# Side-chain requirements of a minibinder against a Solibacillus DUF4440 protein

The site on the DUF4440 domain-containing protein from Solibacillus posed a problem of mixed chemistry. A binder had to cover aromatic and aliphatic side chains while also accommodating the charged groups, serine hydroxyls and exposed backbone lying among them. All structures and effects described here were model-based predictions, and none was tested by experiment.

Target sequence: MTALNNQFLLLEQQLMYYKKEDFISLLSEDFLEYGSSGGIMDKPFLLKEITNAGIEESLFTVADFQAIAIADRIVQTRFVTTNRTNGNSQNQNRSSLWRNENGSWRMFFHQGTPIK

Starting minibinder, 78 residues: SLLREVEELLERASVFEHRFLSPLVEGLRSPEGPRVLEAIAAYEAGDPRLEALIEALPAEIAGGVRYFVRREDEVRAQ

The starting binder met the target mainly through residues 9 to 20, running from helix 1 through a loop into helix 2, and through one face of helix 5. Each variant was made from, and compared with, the template: the best design available at that point.

## 1. E17I/R70F

With E17I/R70F, predicted affinity for the target decreased sharply, and no reliable binding pose emerged. In the template, binder E17 hydrogen-bonded to target S36 and S37, while binder R70 formed a salt bridge with target D42. Neither hydrophobic replacement could supply those polar side-chain interactions, although their separate costs were unresolved. The starting design remained the template.

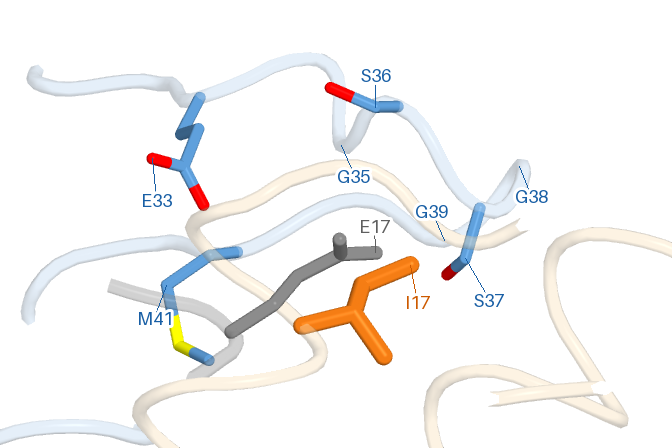
E17I overlaid on the template pose near target E33, S36 and S37, with the old side chain gray, the new one orange and target residues blue. Here and below, any dashes link polar atoms that lie close in one sampled model; the text follows the consensus of the predictions, so the two can differ.

## 2. E11Q/F20R

Carrying E11Q/F20R, the design was probably a far weaker binder than the template, and it could not be placed with confidence. Binder E11 had only grazed the target, whereas F20 lay against target M41, F45, L46, E49 and I50. Introducing a charge into this largely nonpolar patch seemed the likelier cause, though neither change was isolated.

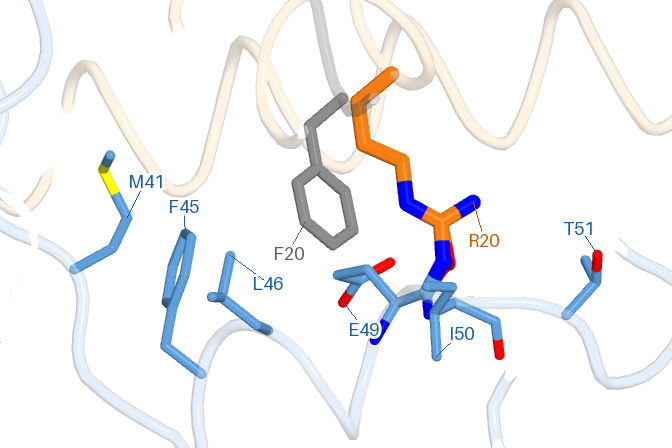
F20R among target M41, F45, L46 and I50.

## 3. A13Y

Next to the template, the A13Y variant was predicted to bind the target worse. The backbone of A13, in the binder's loop, hydrogen-bonded to target Q92 and R94; with tyrosine, only the bond to Q92 persisted. The large ring gained no contact of its own and may have disturbed the seating of the loop.

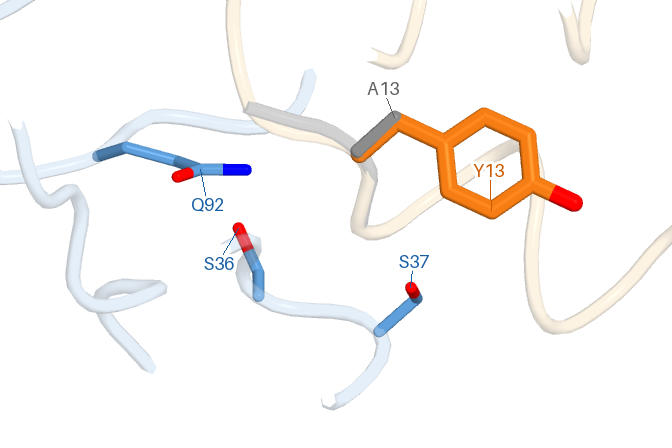
A13Y beside target S36, S37 and Q92.

## 4. G63A/R70A

Following G63A/R70A, expected affinity decreased, and the bound arrangement became uncertain. In helix 5, G63 had made only glancing contact with target F45 and E49, while R70 paired with target D42 and rested on F45. Losing that salt bridge, or adding a methyl group at position 63, could have been responsible.

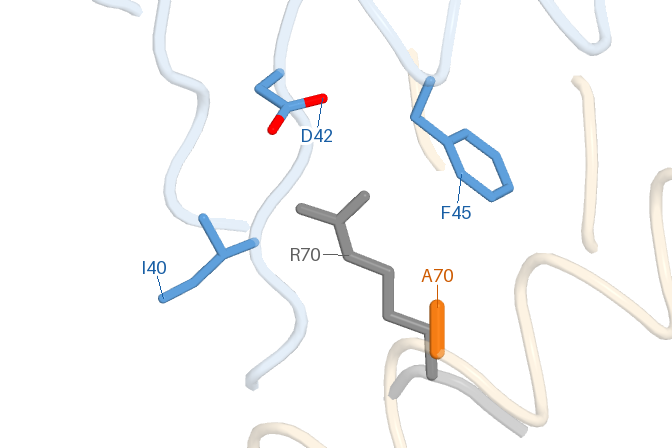
R70A near target I40, D42 and F45.

## 5. E17F

Bearing E17F alone, the binder was probably much weaker than the template, with no dependable pose. Binder E17 sat close to the like charge of target E33, so its removal might have seemed helpful. However, it also bonded to the backbone of target S36 and S37 and to the S37 hydroxyl. This polar turn apparently suited a carboxylate far better than a bulky hydrocarbon ring.

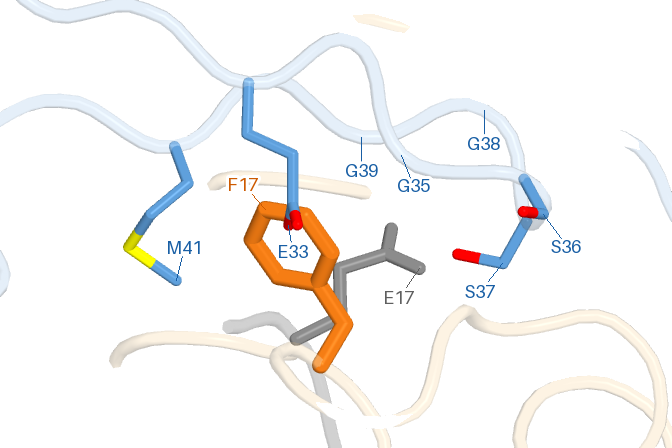
E17F superimposed on the template pose, with target E33, G35, S36 and S37.

## 6. L10S/E60Y

Compared with the template, L10S/E60Y was modelled as binding far worse, and its position on the target was unresolved. Binder E60 had hydrogen-bonded to target T51, while L10 only brushed target N83 and T85. Tyrosine may have fitted poorly beside T51, or serine may have destabilized helix 1; the pairing left both explanations open.

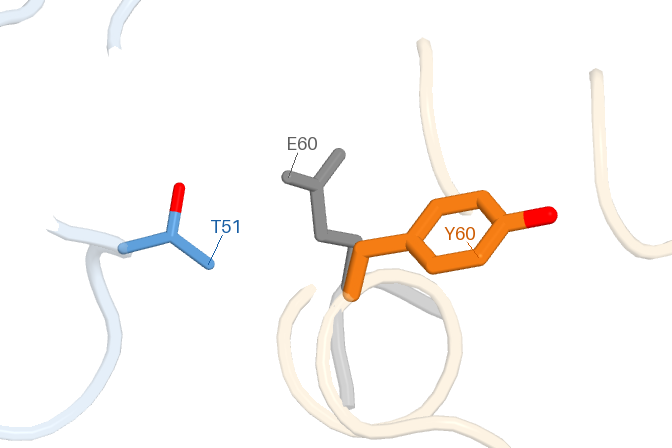
E60Y laid onto the template pose beside target T51.

## 7. R29Y/Y67I

With R29Y/Y67I, computed affinity fell steeply, and no convincing complex formed. Binder R29 had been peripheral, near target N86, but Y67 lay on target M41 and F45. The shorter, branched isoleucine plausibly failed to cover the surface reached by the ring, although R29Y could also have contributed.

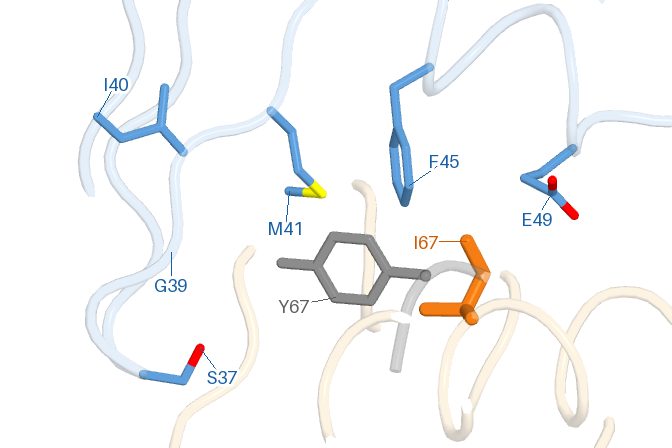
Y67I near target I40, M41 and F45.

## 8. A13Q/F20V

Carrying A13Q/F20V, the binder was probably about as strong as the template, and the changes were not retained. Binder Q13 lost the backbone bond to target R94, and V20 reached only M41 of the target patch covered by phenylalanine. New hydrogen bonds elsewhere, including one from binder H18 to target Y18, may have compensated. In this combination at least, a smaller nonpolar residue was tolerated at position 20.

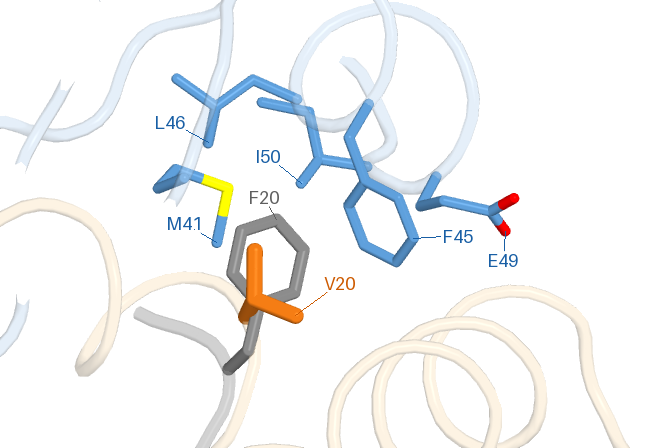
F20V facing target M41, F45, L46 and I50.

## 9. H18V/R35Q

Next to the template, H18V/R35Q was predicted to bind about equally well, and it was not adopted. Binder H18 had touched target L59 and F60 and hydrogen-bonded to N83 and T85; valine kept only the F60 contact. Binder position 35 had no persistent partner in either form. The histidine's bonds therefore appeared dispensable, perhaps because water could replace them.

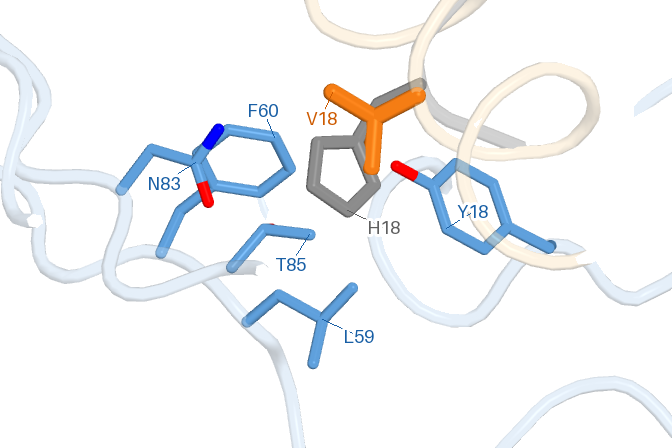
H18V with target L59, F60, N83 and T85.

## 10. F20R/E60L

After F20R/E60L, predicted affinity dropped greatly, leaving no trustworthy pose. Arginine again replaced the binder ring that lay on target M41, F45 and L46, while leucine could not reproduce a polar side-chain contact with target T51. The agreement with variant 2 cast suspicion on F20R, although it was never examined alone.

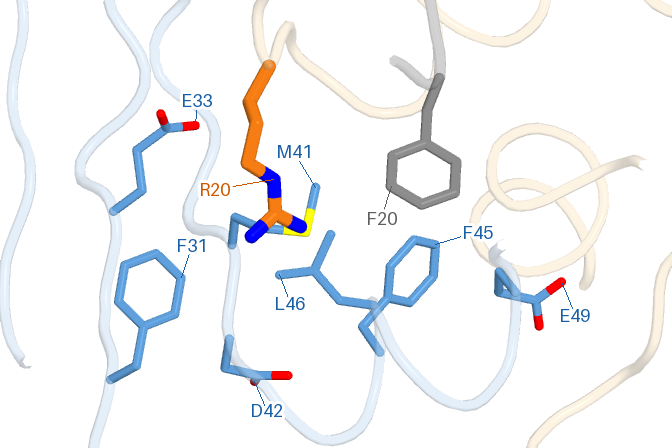
F20R overlaid on the template pose among target F31, M41, F45 and L46.

## 11. S14Y

Carrying S14Y, the design was probably a far stronger binder than the template. In the binder's loop, S14 had touched target E33 and hydrogen-bonded to S36. Tyrosine instead lay against target M16, F60, F79, T81, R94 and H110 and hydrogen-bonded to E12. Neighboring binder V15 also gained contact with target L15 and M16.

The ring seemed to fill a pocket beyond the reach of serine, burying nonpolar surface while giving its hydroxyl a partner. This apparently outweighed the loss of backbone hydrogen bonds from binder A13 and V15. The S14Y variant became the template.

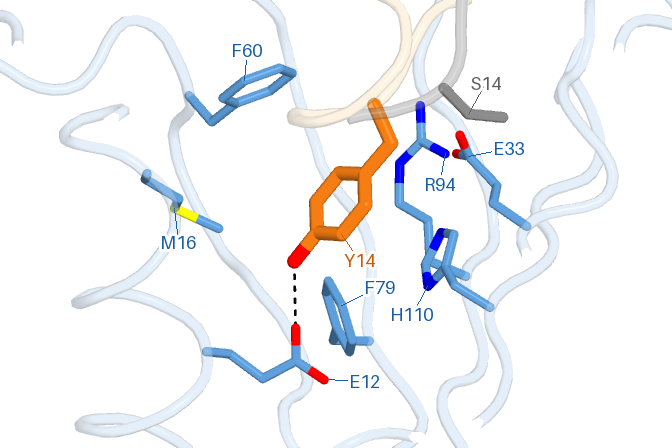
S14Y among target E12, M16, F79, R94 and H110.

## 12. V15W

Relative to the new template, V15W was expected to bind far worse, and it could not be positioned reliably. Binder V15, at the start of helix 2, was already surrounded by target L15, M16, Y18, F23 and F60. Tryptophan matched the hydrophobic character of these neighbors but was probably too large for the space between them.

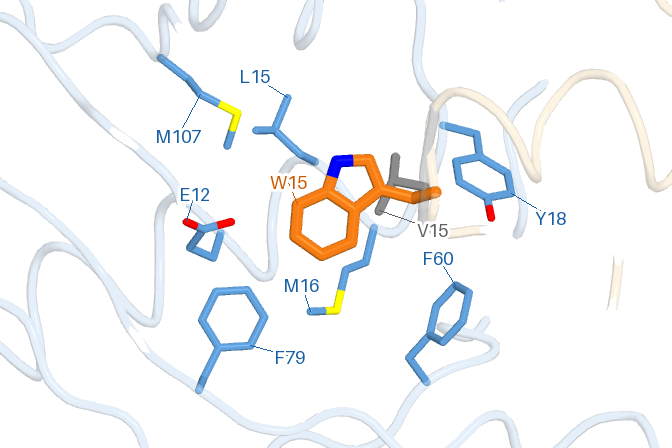
V15W against target L15, M16, Y18 and F60.

## 13. F16E/E74F

With F16E/E74F, modelled affinity decreased severely, and no well-defined complex remained. Binder F16 had occupied a hollow lined by target L15, F23, L27, F31, M41 and M107, next to E33. A glutamate there would have had to shed water beside another acid, a likely penalty. Binder E74 had bonded to the backbone of target I40, so its replacement may have added to the loss.

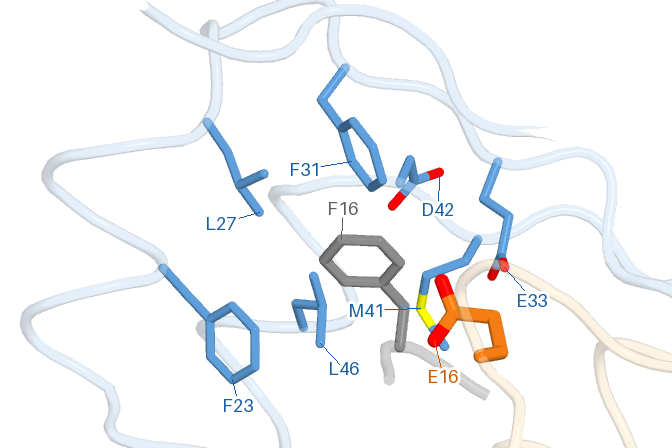
F16E placed on the template pose near target F23, L27, F31 and E33.

## 14. F20L/G63R

Bearing F20L/G63R, the binder was probably weaker than the template. Its L20 retained target M41, F45 and L46 but no longer reached E49 or I50. Binder R63 gained contacts with target F45, K48 and E49, yet brought its positive charge close to that of K48, and binder E60 lost hold of target T51. Either change could have accounted for the decline, which the added contacts did not prevent.

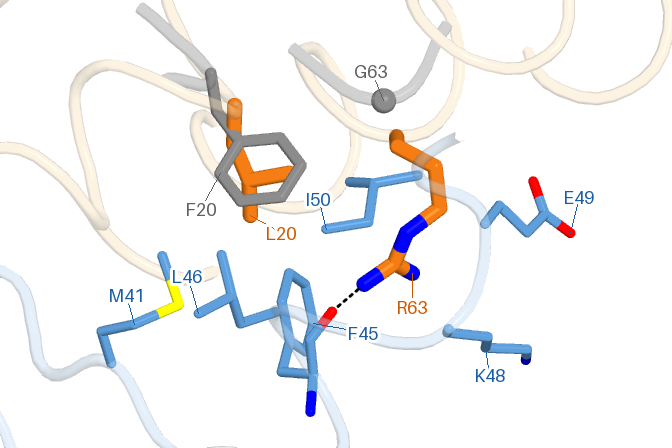
F20L/G63R with target M41, F45, L46, K48 and E49.

## 15. R66H

Next to the template, R66H was predicted to bind worse. Binder R66 had formed a salt bridge with target E49 and rested on F45. Histidine still touched both and hydrogen-bonded to E49, but its ring is mostly uncharged at neutral pH. The result suggested that the charge pairing was worth more than a neutral hydrogen bond.

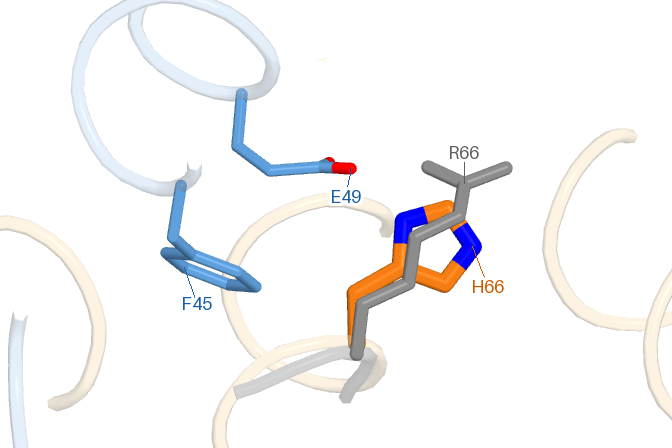
R66H beside target F45 and E49.

## 16. V15I

Following V15I, computed affinity decreased. Isoleucine touched the same target residues as valine, namely L15, M16, Y18, F23 and F60, so the contacts did not explain the difference. Taken with V15W, the result was consistent with a space too tight for even an extra methylene group.

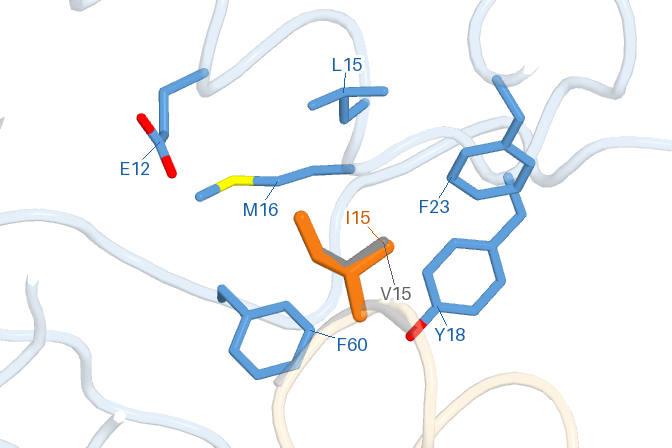
V15I among target L15, M16, Y18, F23 and F60.

## 17. R71E/E74Q

Carrying R71E/E74Q, the design was probably a stronger binder than the template. Binder E71 gave up the arginine's bond to the backbone of target S37, kept a bond to its side chain, and added bonds to the backbone of target G39 and I40. Binder Q74 preserved the backbone bond to I40, and binder E17 gained a hydrogen bond to target S36.

A carboxylate at position 71 may have suited the exposed amide groups of this target strand, while neutral glutamine avoided placing another acid one helical turn away. Neither change could be credited alone, and both entered the template.

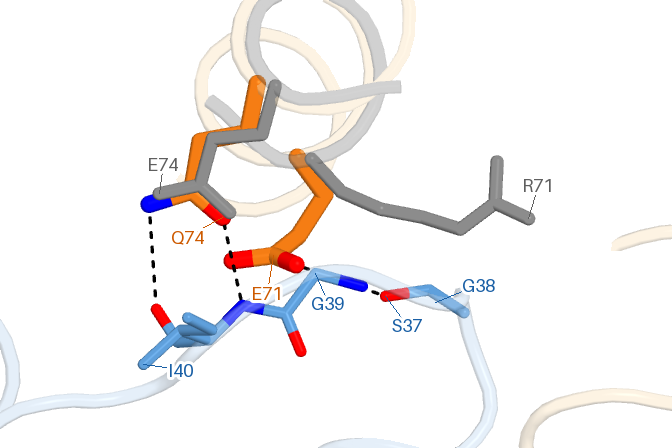
R71E/E74Q along target S37, G38, G39 and I40.

## 18. E11A/Y14S

Against the updated template, E11A/Y14S was predicted to bind far worse. Binder position 11 was marginal to the interface with either side chain. Serine at position 14 returned to target E33, abandoning the bond to target E12 and the packing on M16, F79, R94 and H110. Since variant 11 had isolated the opposite change, loss of the tyrosine was the most plausible cause. The template was left as it was.

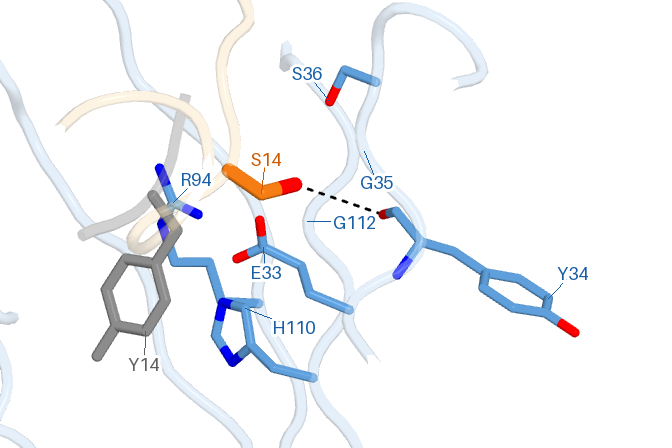
Y14S near target E33, S36, R94 and H110.

## The resulting design and the preferences of the site

The best design overall carried S14Y/R71E/E74Q and was predicted to bind far better than the starting minibinder, through a confidently modelled interface.

Final sequence: SLLREVEELLERAYVFEHRFLSPLVEGLRSPEGPRVLEAIAAYEAGDPRLEALIEALPAEIAGGVRYFVREEDQVRAQ

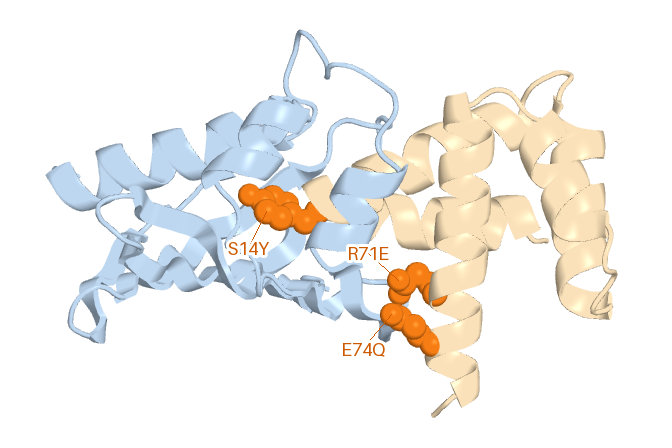
The whole final complex, with the target pale blue, the binder pale orange and the S14Y/R71E/E74Q side chains as orange spheres.

The predictions favored a closely fitted, largely hydrophobic center at binder positions 14 to 16. The clearest preference was for tyrosine at 14, with its ring against target M16 and F79 and its hydroxyl available to E12. Position 15 favored valine over larger residues. Phenylalanine at 16, a nonpolar residue at 20 and an aromatic ring at 67 also appeared suitable, although that evidence came from paired changes. Position 18 seemed more permissive.

Around this center, the models favored polar side chains with specific partners: binder E17 at the target's S36 and S37 turn, binder R66 opposite target E49, and binder E71 with Q74 along the backbone of target G39 and I40. Less directly, they supported keeping binder R70 for target D42 and binder E60 for target T51. They argued against added bulk at 15, tyrosine at 13, hydrophobic replacements at 17 and, with less certainty, charged side chains at the nonpolar positions 16 and 20.